# Designing a minibinder for an MmcB-related protein

A phenylalanine sits between two aspartates in a loop of our target, a protein related to the DNA repair protein MmcB, from Alphaproteobacteria. We follow a 93-residue minibinder against this site, mutating the current lead in each round. Every structure and binding outcome here is a computer prediction, not a measurement.

Target sequence: MSNASATPKDKQITNYLSAERITKAVASFFQEMGDATLSEFTLKTGRRVDLIALSRSQHITIVEVKSSLTDFSSDKKWQNYLDWADQFYFAVAENFPVERLADEMRCGILITDGFDTHILREAPLRKLPTQRRTHLIRRLAFAAMTRLSA

Starting binder, our first lead: MITFPIPPILERSGEPPREVDGSEPREVATVADYVAYADEVRRRHGAEPRDILVLNFVTPDGREERALLMDDGDPAAAVRRILARRGVTLPDE

## Round 1: Position 66

The binder's R66, on its third strand, forms a salt bridge with target E94 and touches target N15. Would a variant with R to Q at position 66 be preferred over the current lead?

Prediction: No, the lead binds far better. The variant finds no reliable pose, probably because neutral glutamine cannot replace the charge pairing.

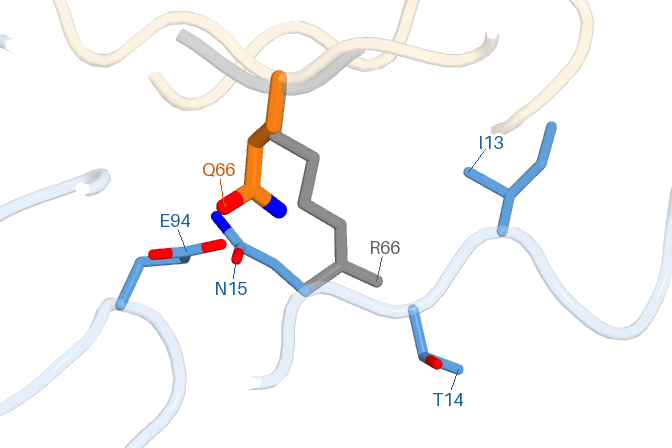
R to Q at position 66, overlaid on the earlier pose near target N15 and E94, with the old side chain gray, the new one orange and target residues blue. In every panel, a dashed line is a polar contact in that particular model; the description keeps to bonds found in a majority of the models.

## Round 2: Position 81

On the binder's second helix, R81 forms salt bridges with target E32 and D116. Consider R to N at position 81. Does it raise, lower or preserve binding?

Prediction: It lowers binding sharply. No dependable complex emerges. Asparagine is likely too short, and lacks the charge, to engage these acids.

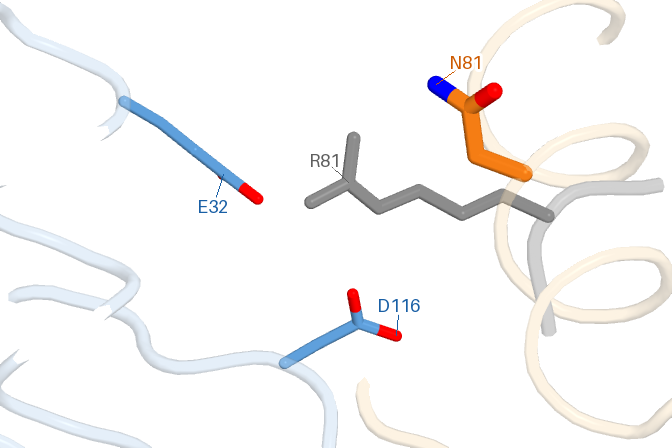
R to N at position 81, with target E32 and D116.

## Round 3: Positions 6 and 85

Binder loop residue I6 touches target I13. The binder's helical R85 pairs with target E32 and D116, rests on F115 and hydrogen-bonds to its backbone. Is complex formation favoured or disfavoured by I to F at position 6 with R to F at position 85?

Prediction: Strongly disfavoured. The binder's placement becomes uncertain. Losing a charge beside two acids is a plausible cause, but either mutation could be responsible.

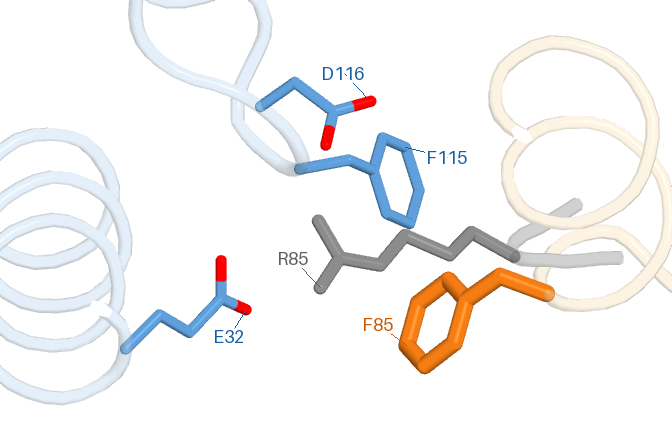
R to F at position 85, overlaid on the earlier pose near target E32, F115 and D116.

## Round 4: Position 13

The binder's S13 lies in a loop against target L120. Would S to V at position 13 improve on the current lead?

Prediction: No, the lead binds better. Valine touches target A102, I109, L120 and R121, while binder E11 leaves target I111. The bulkier side chain may unsettle neighbouring packing.

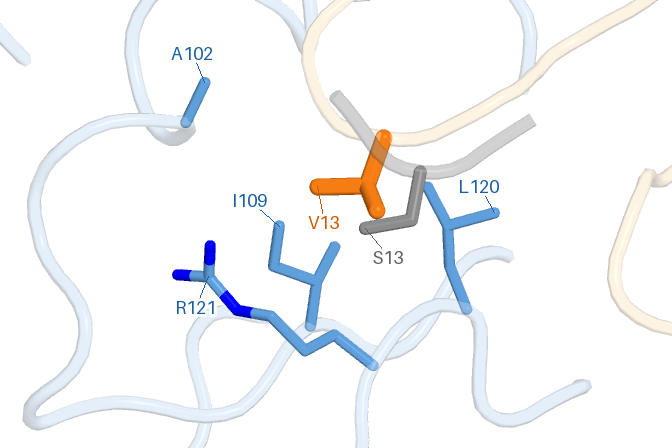
S to V at position 13, with target A102, I109, L120 and R121.

## Round 5: Position 86

R86, on the binder's second helix, pairs with target D113 and leans on F115. What does R to A at position 86 do to binding?

Prediction: It weakens binding greatly. The variant has no convincing pose, presumably because alanine offers neither the charge nor the long packing surface.

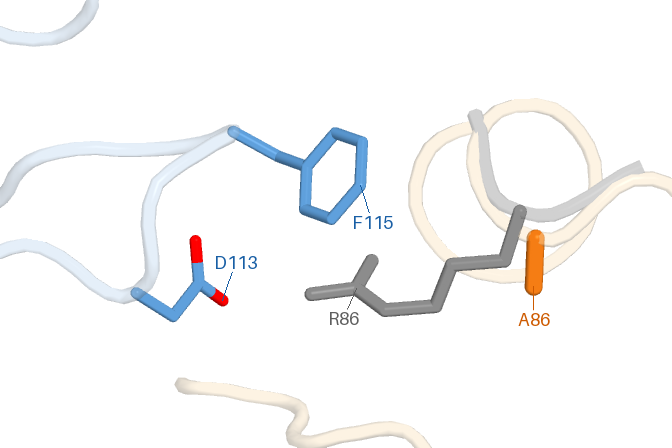
R to A at position 86, overlaid on the earlier pose near target D113 and F115.

## Round 6: Position 86

The lead retains R86 and its contacts with target D113 and F115. Does R to N at position 86 favour or disfavour the complex?

Prediction: It strongly disfavours it. Again the pose is unresolved. Together with alanine, this suggests that polarity alone cannot substitute for reach and positive charge.

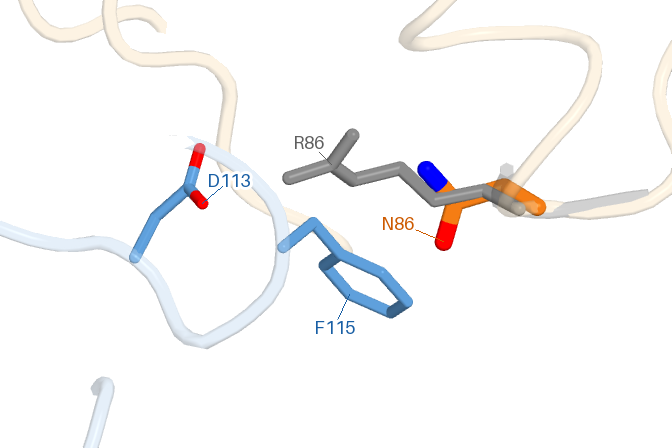
R to N at position 86, overlaid on the earlier pose beside target D113 and F115.

## Round 7: Position 11

On the binder's first strand, E11 hydrogen-bonds to the backbone of target N95 and touches I111. Would E to L at position 11 be preferred for engaging the target?

Prediction: Yes, it binds better and becomes the current lead. Leucine keeps the I111 contact without the hydrogen bond. Binder P17 gains target V98, although binder R81 loses target E32. A nonpolar side chain probably suits this hydrophobic patch better than an acid.

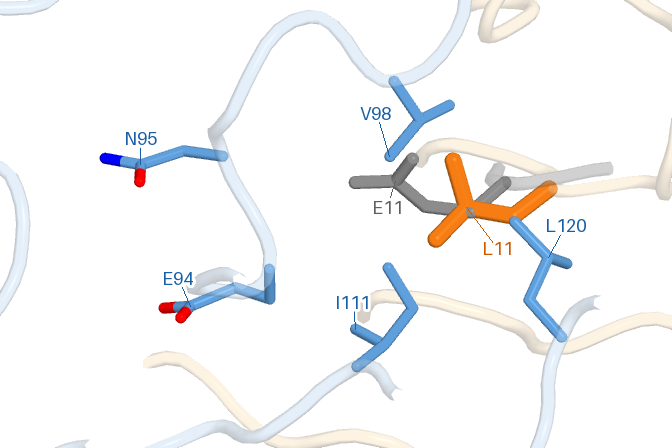
E to L at position 11, with target N95, V98 and I111.

## Round 8: Position 81

The binder's R81 now pairs only with target D116. Consider R to K at position 81. Is binding raised, lowered or preserved?

Prediction: Lowered. Lysine keeps that salt bridge, so the contacts do not explain the loss. Arginine's broader charged group may fit better.

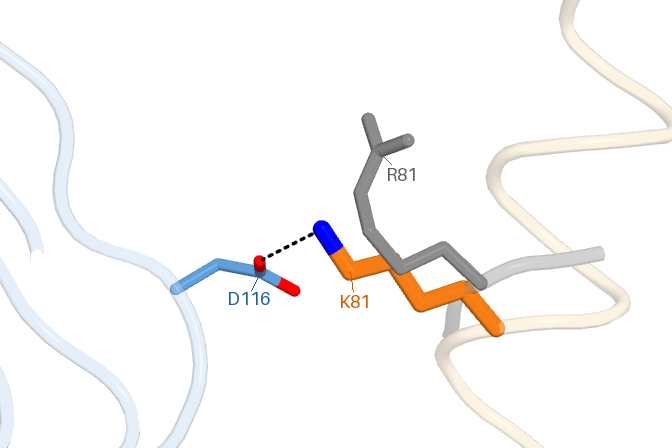
R to K at position 81, with target D116.

## Round 9: Positions 13 and 66

Binder S13 touches target L120, and binder R66 pairs with target E94. Is association favoured by S to Y at position 13 with R to H at position 66?

Prediction: No, it is heavily disfavoured. The binder shifts, with tyrosine against target R121 and E122, and histidine against target Y16 and E94 without a salt bridge. Added bulk, lost charge or both may be responsible.

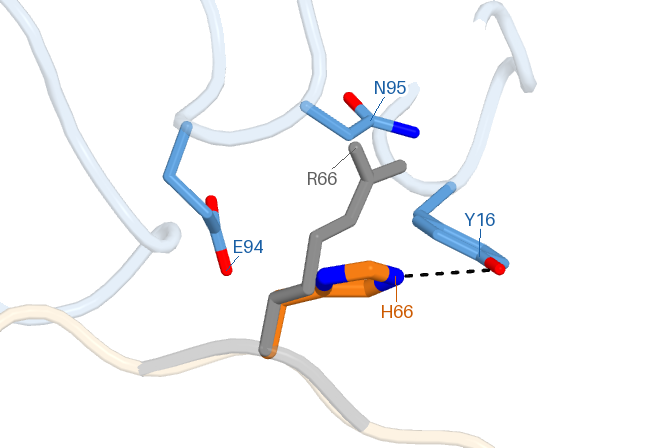
R to H at position 66, with the old binder overlaid on the new pose near target Y16, E94 and N95.

## Round 10: Positions 70 and 85

Binder loop residue M70 rests on target H118, while binder R85 engages target F115 and D116. Would M to R at position 70 with R to K at position 85 be preferred over the current lead?

Prediction: Yes, this variant binds better and takes the lead. R70 keeps H118 and adds a hydrogen bond to the backbone of target I119. K85 preserves the arginine's contacts, and binder R81 regains target E32, though some packing on target I111 disappears. The new hydrogen bond may help, but neither mutation is tested alone.

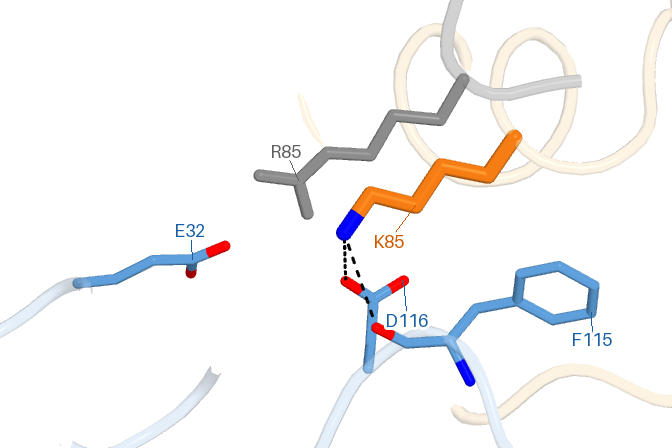
R to K at position 85, with target E32, F115 and D116.

## Round 11: Position 70

The binder's R70 now contacts target H118 and the I119 backbone. How does R to Y at position 70 affect binding?

Prediction: It reduces binding. Tyrosine keeps H118 but loses the hydrogen bond, and binder R81 loses target E32. Those polar contacts seem to outweigh the packing recovered elsewhere.

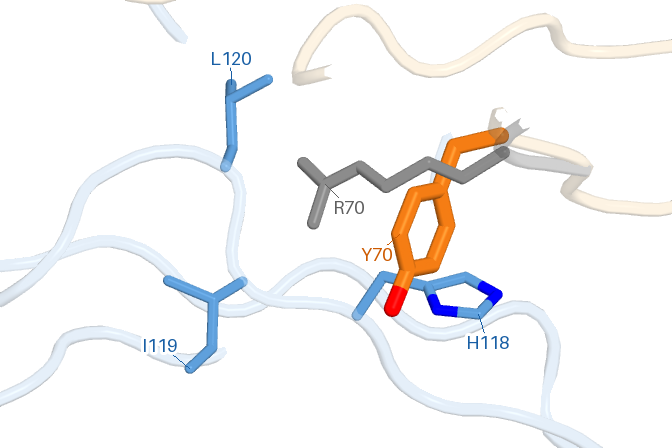
R to Y at position 70, with target H118, I119 and L120.

## Round 12: Position 68

On the binder's third strand, L68 touches target I111, T112, D113 and H118, and makes a backbone hydrogen bond with D113. Does L to V at position 68 favour or disfavour complex formation?

Prediction: It favours it, giving a new lead. Valine keeps the hydrogen bond and touches target E94, D113, D116 and H118. Binder L11 and I52 return to target I111. Valine suits strands, and its smaller size may let these neighbours settle closer.

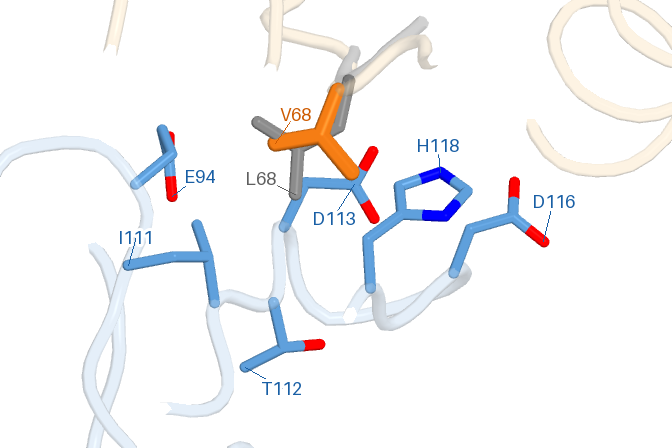
L to V at position 68, with target E94, I111, D113, D116 and H118.

## Round 13: Positions 50 and 68

Binder loop residue R50 has no persistent target contact, while binder V68 nestles among target E94, D113, D116 and H118. Would R to Q at position 50 with V to A at position 68 outperform the current lead?

Prediction: No, the lead binds better. Glutamine only grazes target L120. Alanine makes backbone hydrogen bonds with D113 and H118 but packs against D113 alone. It may be too small, although the glutamine could also contribute.

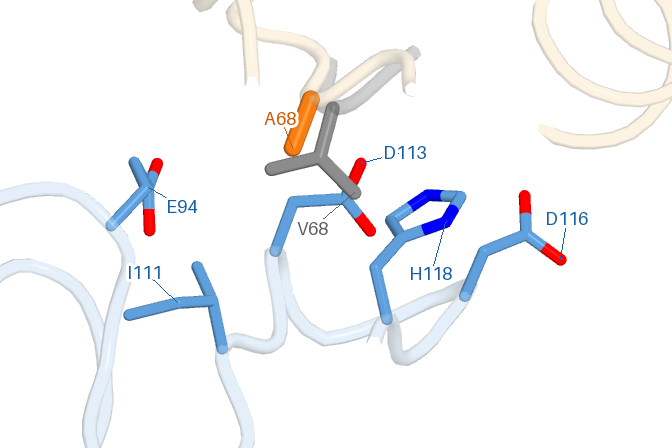
V to A at position 68, with target E94, D113, D116 and H118.

## Round 14: Position 12

The binder's R12, in a loop, just brushes target L120. Consider R to Y at position 12. Does binding rise, fall or hold?

Prediction: It falls steeply. Tyrosine hydrogen-bonds to the target's N95 backbone and lies against V98, I111 and L120. The pose shifts, and binder L11, S13 and P17 lose their contacts with those three hydrophobic residues. The ring appears to displace its neighbours.

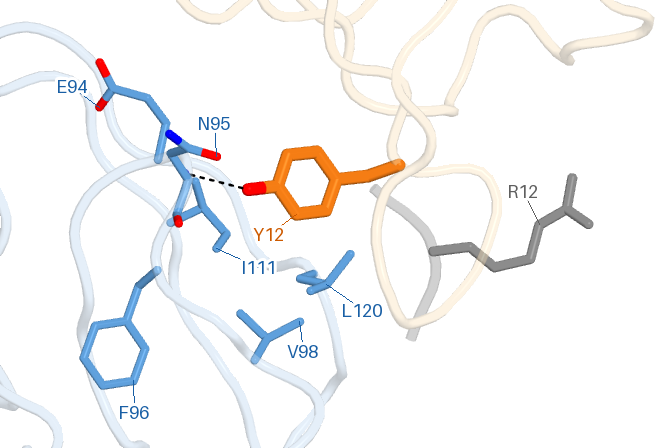
R to Y at position 12, with target N95, V98, I111 and L120.

## Round 15: Position 65

E65, on the binder's third strand, makes no lasting contact with the target. Is the complex favoured or disfavoured by E to Y at position 65?

Prediction: Greatly disfavoured. No trustworthy pose remains, and the contacts offer no explanation.

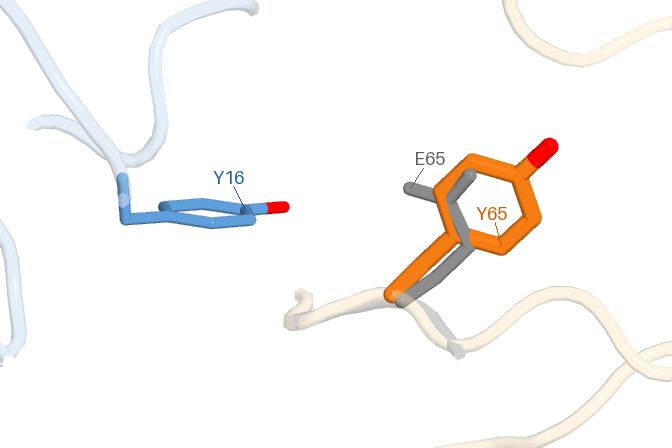
E to Y at position 65, overlaid on the earlier pose near target Y16.

## Round 16: Positions 6 and 68

Binder I6 now lacks a stable target contact, and binder V68 still meets target E94, D113, D116 and H118. Would I to L at position 6 with V to L at position 68 be preferred?

Prediction: No, the lead binds better. L6 also makes no consistent contact, while L68 regains target I111 and T112 and loses D116. The result agrees with round 12's preference for valine, though position 6 may contribute.

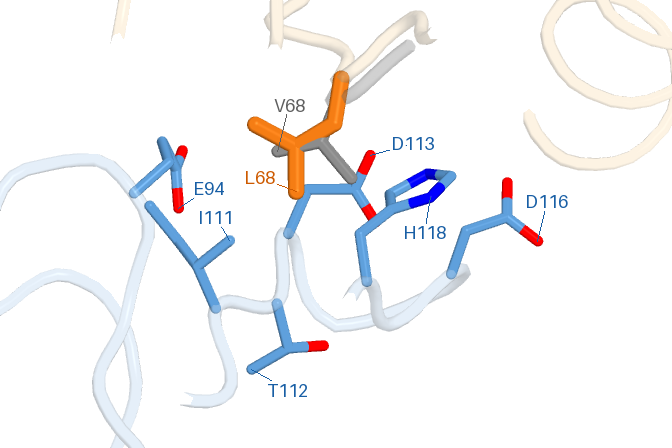
V to L at position 68, with target I111, T112, D113, D116 and H118.

## What the target wants

The best design comes from round 12. It carries E to L at position 11, M to R at position 70, R to K at position 85 and L to V at position 68. It has a confidently modelled interface and is predicted to bind far better than the start.

Final binder: MITFPIPPILLRSGEPPREVDGSEPREVATVADYVAYADEVRRRHGAEPRDILVLNFVTPDGREERAVLRDDGDPAAAVRRILAKRGVTLPDE

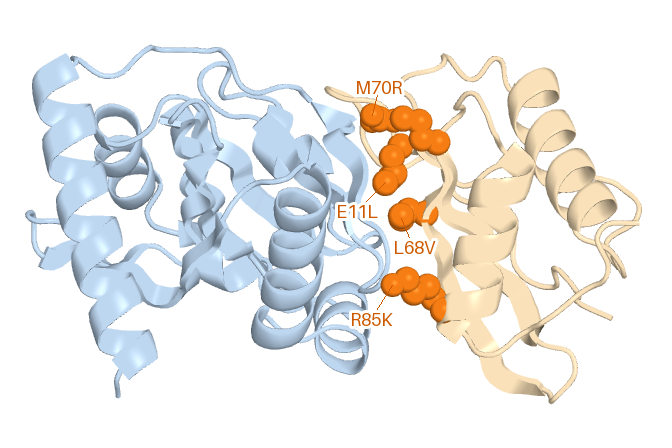
The final complex, with the target pale blue, the binder pale orange and side chains that differ from the start as orange spheres.

The predictions favour binder arginines facing the target's acids: R66 at E94, R81 at E32 and D116, and R86 at D113. Binder R86 and K85 also rest on target F115, and binder R70 reaches the target's I119 backbone.

They also favour modest nonpolar side chains: binder L11 and I52 against target I111, and binder V68 beside the target's D113 loop, holding a backbone hydrogen bond. Small S13 suits the spot by target L120.

The modelled results argue against neutralising those arginines, swapping R81 for lysine, enlarging position 13, or placing tyrosine at binder positions 12, 65 or 70. Extra contacts at one residue can come with weaker predicted binding overall.